# Fitting a nanobody to a RelE/ParE family toxin

The site on this toxin asks a binder to cover nonpolar side chains while accommodating the acidic, basic and amide groups among them. Much of it is helical, so those groups sit on a curved surface, and burying a charge there without a partner is costly. The target is a type II toxin-antitoxin system RelE/ParE family toxin from an unclassified Erythrobacter, possibly one domain of the protein.

Target sequence: MRLVVRPSVRRDLALIWTDTANRWGIDQADAYVAAINARFGGIADFPSSYPEYRSKRAAFRKAASGEHLIFYVVTADRVEVVRVLHNRMDVDEMLG

Starting nanobody (VHH): EVQLVESGGGLVQAGGSLRLSCVASGITSGLKFTAWYRQPPGNERDWVATIRGDLTSYADSVKGRFTVSRDNAKNTLYLQMNSLEPEDTATYYCWDWTHFIWGQGTLVTVSS

Folding the sequences together gives this model.
Amino acid sequence: MRLVVRPSVRRDLALIWTDTANRWGIDQADAYVAAINARFGGIADFPSSYPEYRSKRAAFRKAASGEHLIFYVVTADRVEVVRVLHNRMDVDEMLG
Amino acid sequence: EVQLVESGGGLVQAGGSLRLSCVASGITSGLKFTAWYRQPPGNERDWVATIRGDLTSYADSVKGRFTVSRDNAKNTLYLQMNSLEPEDTATYYCWDWTHFIWGQGTLVTVSS
Repeated sequence: MRLVVRPSVRRDLALIWTDTANRWGIDQADAYVAAINARFGGIADFPSSYPEYRSKRAAFRKAASGEHLIFYVVTADRVEVVRVLHNRMDVDEMLG
Repeated sequence: EVQLVESGGGLVQAGGSLRLSCVASGITSGLKFTAWYRQPPGNERDWVATIRGDLTSYADSVKGRFTVSRDNAKNTLYLQMNSLEPEDTATYYCWDWTHFIWGQGTLVTVSS
């Protein structure tokens, strides 16, 4: 299935990369963000295989990668990644 | 329209070498932040290598055997794969972090 990302995901990934690089170095940041992207491939291949997550405003699905959760929605013709959030964040507040 | 096309895959004996290419079209800003992934049969895609400007990073499983490089004049990303092993058998994809797009993939089969 075709996968697209919302602009907020680009910002989310940039912040994740920067924080990881500051704590553990550039090689670790590249590996960590690369694992998140590999999960995007799995989501595109099997979009219904990850748990549902329902916020007050909308239903999502979530897939884990490391300490982060990938929130996405499935339409008739594509998968849309909405946010990538740390698993300790207030997800309902961050999803809106 | 931005497109990535991988080539150079094939059948090779263990211990052999291959060089993969990823040619970009429709990109006006070049391939500044790109990566190679691979998908072994029946498995998820695994990260292989990243090139960002002049910086390169590699998965532990390929360090010392694989080298990623870029030719900006040709909008082409390369992956030189040496000392190939059967576990390197996979479809190899390039990925562009600027446009969030995958290539179509090129199959590499390493026989023992």

All structures and binding outcomes here come from predictions, not measurements. Numbering runs sequentially along each chain rather than by an antibody scheme. Target residues are marked as such, and all others belong to the binder. Each trial is made from and compared with the reference, the best design so far.

## Trial 1: S57T

S57T leaves predicted affinity about level, and the reference stays. In CDR2, S57 hydrogen-bonds to target D27 and D30. Threonine keeps the hydroxyl and adds a methyl group, but the variant has no reliable pose to show whether those bonds survive.

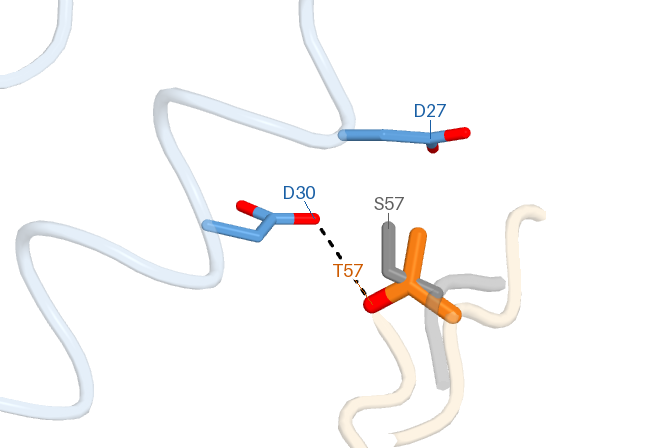
S57T beside target D27 and D30, with the old side chain gray, the new one orange and the target's residues blue. The close-ups each come from a single predicted structure, whose polar contacts are dashed; the discussion ignores those that don't recur across predictions.

## Trial 2: K32T/D54G/W97F

K32T/D54G/W97F underperforms in silico and is dropped. Neither K32 (CDR1) nor D54 (CDR2) holds a steady target contact, while W97 (CDR3) rests on target V33 and N37. Phenylalanine offers a smaller ring, but the variant's placement is uncertain and no single substitution can be blamed.

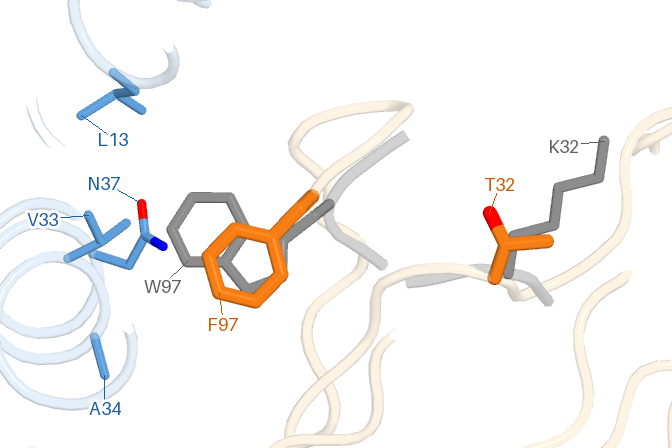
W97F and K32T, with target L13, V33, A34 and N37.

## Trial 3: S57T/T98D/F100L

With S57T/T98D/F100L, predicted affinity holds roughly steady, so the reference is unchanged. In CDR3, the T98 backbone hydrogen-bonds to target R10, and F100 lies against target V5, R10 and L13. Aspartate could pair with the arginine, but no dependable pose supports this.

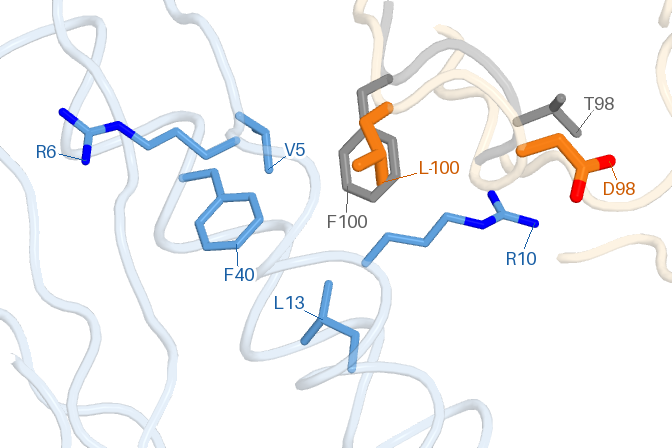
F100L and T98D, with target V5, R10, L13 and F40.

## Trial 4: S57Y/W97T/F100M

Predicted affinity falls with S57Y/W97T/F100M, which is discarded. A bulky ring replaces the serine beside target D27 and D30, and both CDR3 aromatics give way to smaller or more flexible side chains. Lost nonpolar contact may contribute, though the binding geometry is unresolved.

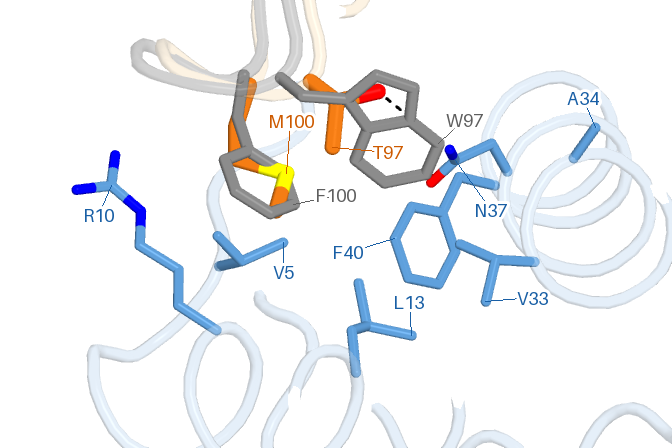
F100M and W97T near target V5, L13, V33 and N37.

## Trial 5: S57G/W95Y/F100L

S57G/W95Y/F100L underperforms the reference in silico and is not kept. It removes the S57 hydroxyl and shrinks both W95, which leans on target N37 from CDR3, and F100. Without a trustworthy pose, the cause remains open.

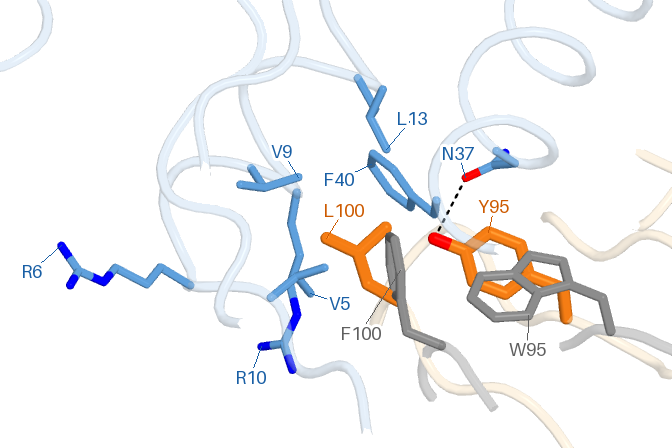
F100L and W95Y near target V5, R10, L13 and N37.

## Trial 6: S57A/F100M

For S57A/F100M, predicted affinity falls, and the starting design remains the reference. Alanine cannot make the serine's side-chain hydrogen bonds, and methionine is more flexible than the ring lying on target V5 and L13. Either could matter, but the model cannot place this variant with confidence.

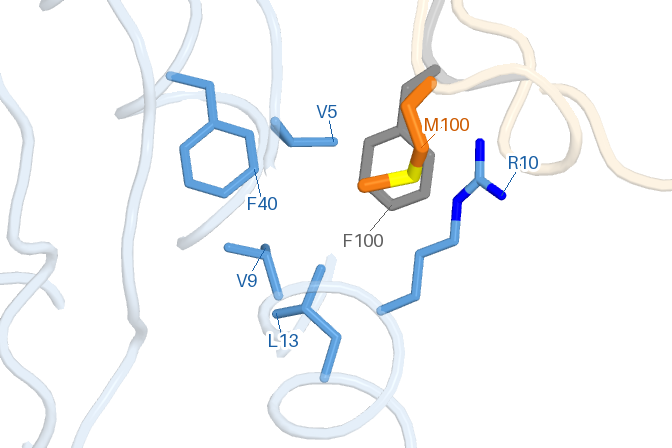
F100M among target V5, V9, R10, L13 and F40.

## Trial 7: T50I/W97I/T98W

T50I/W97I/T98W outperforms the reference in silico by a wide margin and replaces it. In CDR2, T50 only grazes target D30, whereas I50 sits against target D30 and A34. I97 covers target A34 and N37 in place of V33 and N37. W98 retains the backbone hydrogen bond to target R10 and spreads its ring over target L13 and A14.

Nearby, F33 (CDR1) and R52 (CDR2) settle against target D30, with R52 forming a salt bridge. Framework Y37 loses its contacts with target N37, and S57 its hydrogen bond to target D27. Better nonpolar coverage of the helices plausibly outweighs these losses, though the credit belongs to the substitutions as a group.

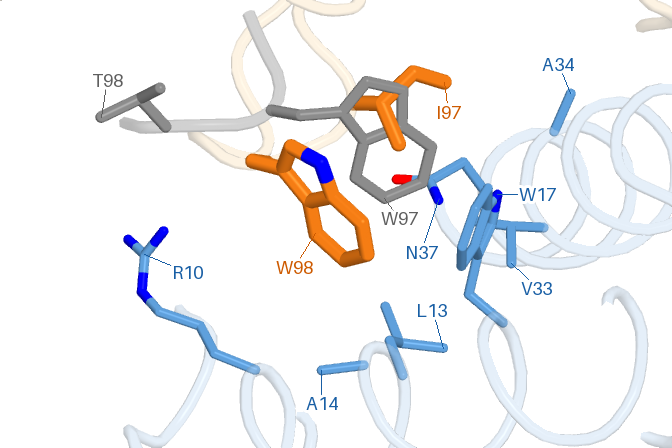
W97I and T98W, with target R10, L13, A14, W17, A34 and N37.

## Trial 8: S57V

S57V makes predicted affinity fall sharply and is set aside. S57 now only brushes target D27, and valine has no lasting target contact. Framework W102 leaves target A44, while framework R45 reaches target G41 and I50 reaches target A31. These small shifts do not explain so large a loss.

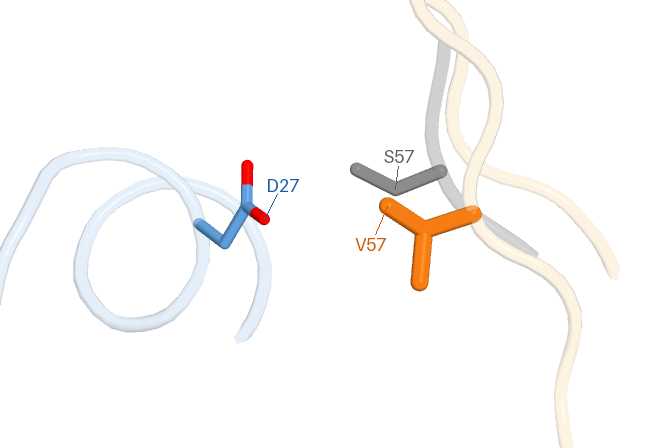
S57V near target D27.

## Trial 9: T56I/I97F/F100L

T56I/I97F/F100L underperforms in silico and goes no further. Position 56 in CDR2 makes no steady target contact either way. F97 trades target N37 for V33, and L100 misses target F40, which F100 reaches in this reference. W95 also loses a hydrogen bond to target N37, and W98 leaves target L13. A poorer CDR3 fit may outweigh new framework contacts, including a hydrogen bond from Q39 to target D45.

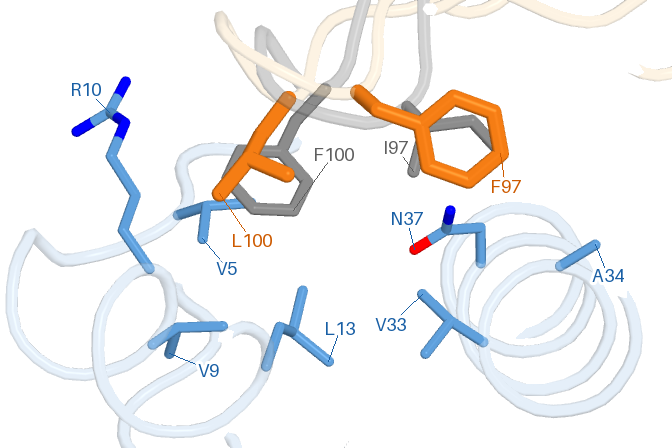
F100L and I97F near target V5, L13, V33, A34 and N37.

## Trial 10: F33Y/R52P

Predicted affinity falls steeply with F33Y/R52P, so the reference stands. Both original residues touch target D30. Proline cannot replace the R52 salt bridge and restricts the backbone, while tyrosine adds a hydroxyl. The missing charge pair is a plausible cause, but the pose is unreliable and neither substitution is tested alone.

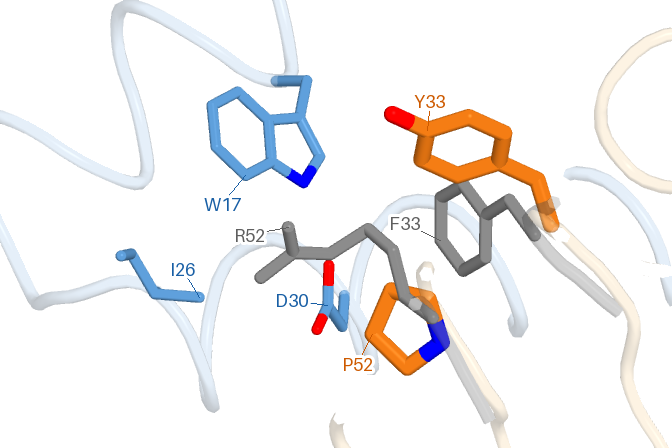
R52P and F33Y laid onto the earlier design's pose, with target W17, I26 and D30.

## Trial 11: L55S/H99R

L55S/H99R outperforms the reference in silico and is carried forward. S55 in CDR2 lightly touches target D27, where leucine had no steady contact. R99 in CDR3, like the histidine, only skims target R10. I50 gains contact with target A31 and W95 with target G41, so the benefit may be indirect, through how the loops sit.

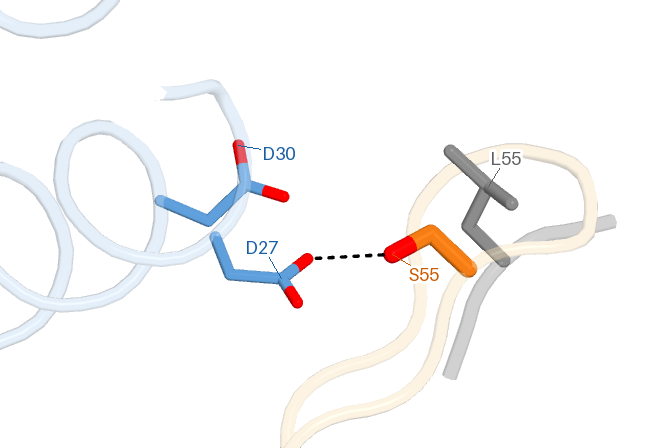
L55S near target D27 and D30.

## Trial 12: R99K/F100L

With R99K/F100L, predicted affinity falls, and neither substitution is retained. K99 gains a backbone hydrogen bond to target R10, and L100 meets target V5, R10, L13 and F40 just as phenylalanine does. W95 loses target G41, but the contacts otherwise offer little explanation.

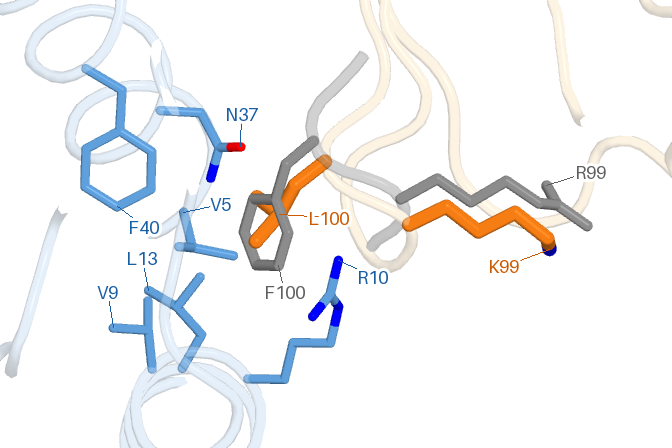
F100L and R99K, with target V5, R10, L13 and F40.

## Trial 13: I50V/F100Y

I50V/F100Y underperforms heavily in silico and is dropped. Valine, one carbon shorter, scarcely reaches target D30 and A34 and loses target A31. Y100 keeps the contacts of F100 but brings a hydroxyl into a largely nonpolar patch. Either change could be costly, despite F33 and W98 gaining target V33.

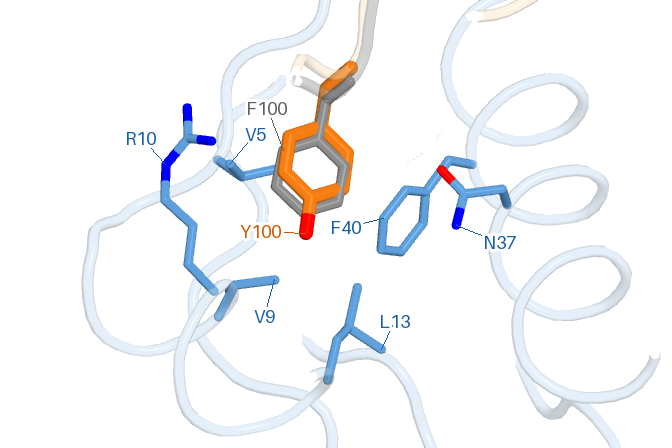
F100Y among target V5, R10, L13 and F40.

## Trial 14: F33S/S57N

F33S/S57N brings a large fall in predicted affinity and is not adopted. N57 lies against target D27 and hydrogen-bonds to its backbone, but S33 gives up the ring's contact with target D30. I50, W95 and I97 lose target A31, G41 and N37, respectively. The new hydrogen bond apparently cannot offset looser packing along the helix.

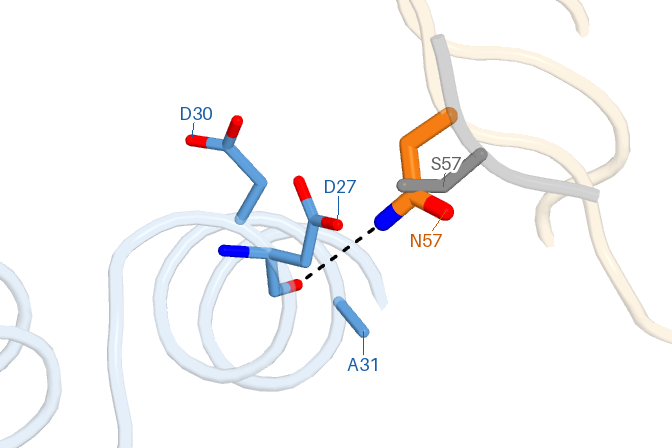
S57N beside target D27, D30 and A31.

## Trial 15: F33M

F33M performs about like the reference in silico, and F33 stays. Methionine preserves the contact with target D30, while W98 gains target V33 and I50 loses target A31. This suggests that position 33 needs nonpolar bulk more than an aromatic ring.

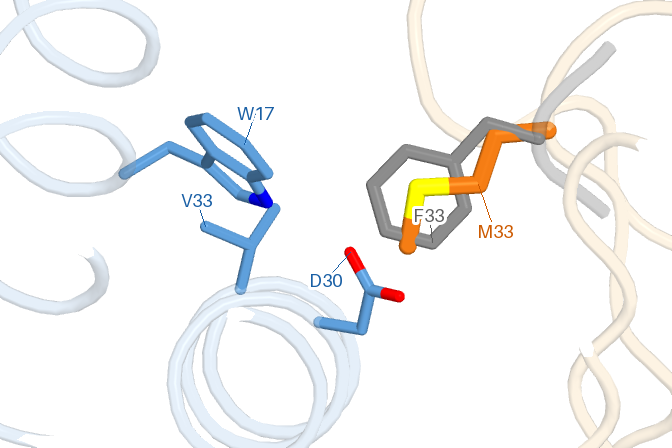
F33M, with target W17, D30 and V33.

## Trial 16: I97R

Predicted affinity falls a long way with I97R, which is discarded. Isoleucine fits against target A34 and N37, whereas arginine makes only glancing contact with the latter. F33 and R52 lose their packing against target D30, and I50 leaves target A31. A long, charged side chain probably suits this uncharged spot poorly and unsettles its neighbors.

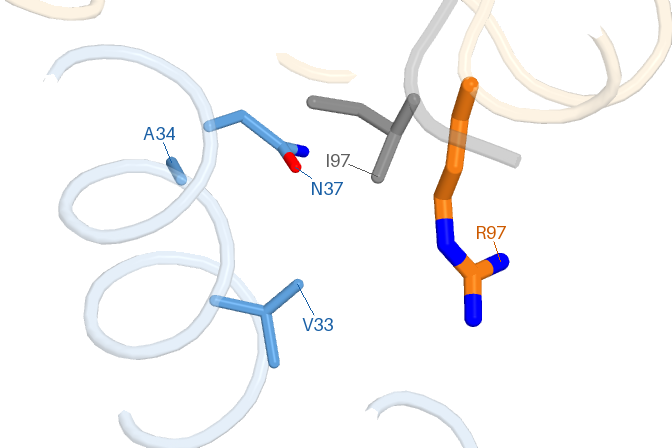
I97R near target V33, A34 and N37.

## Trial 17: F100I

With F100I, predicted affinity rises, and the variant becomes the reference. Isoleucine keeps target V5, L13 and F40 but no longer lies against target R10. The R99 backbone gains a hydrogen bond to target R10 and W102 reaches target F40, while I50 loses target A31. Isoleucine's compact shape, branched close to the backbone, may let neighboring residues settle closer.

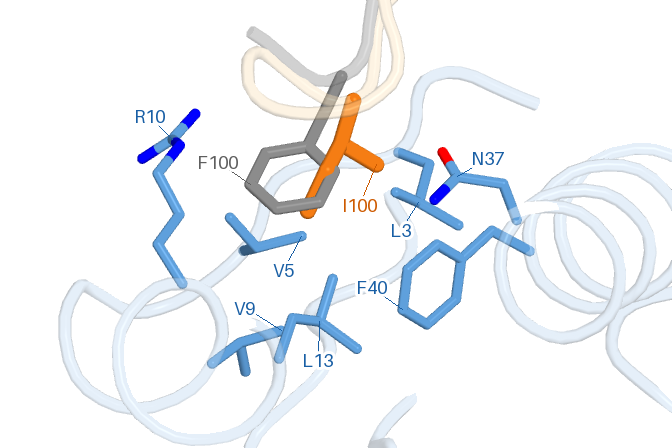
F100I among target L3, V5, R10, L13 and F40.

## What the predictions favor

The best design overall carries T50I/L55S/W97I/T98W/H99R/F100I. It far outperforms the starting nanobody in silico, and its interface is modelled with confidence.

Final sequence: EVQLVESGGGLVQAGGSLRLSCVASGITSGLKFTAWYRQPPGNERDWVAIIRGDSTSYADSVKGRFTVSRDNAKNTLYLQMNSLEPEDTATYYCWDIWRIIWGQGTLVTVSS

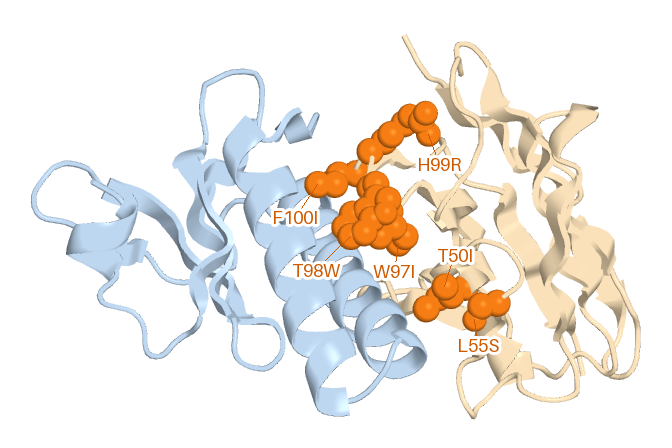
The whole final complex, with the target pale blue, the binder pale orange and side chains that differ from the start as orange spheres.

The predictions favor broad nonpolar coverage: I50 and I97 around target A34, W98 over target L13, A14 and W17, and I100 against target V5, L13 and F40. Position 33 accepts phenylalanine or methionine beside target D30. The framework contributes too, with Y37 and W47 along the helix bearing target A34, and W102 on target L3, F40, G41 and A44.

Polar partners complete the modelled interface. Salt bridges join R52 to target D30, E44 to target R39 and R45 to target D45. W95 hydrogen-bonds to target N37, and the backbone at 98 and 99 to target R10. S55 and R99 are favored as a pair.

The clearest substitutions to avoid are arginine at 97 and valine at 57. Evidence against shrinking 33 or 50, proline at 52, and leucine, methionine or tyrosine at 100 is weaker, since each came with other changes. An added hydrogen bond alone is a poor guide to predicted affinity here, particularly when nearby packing is lost.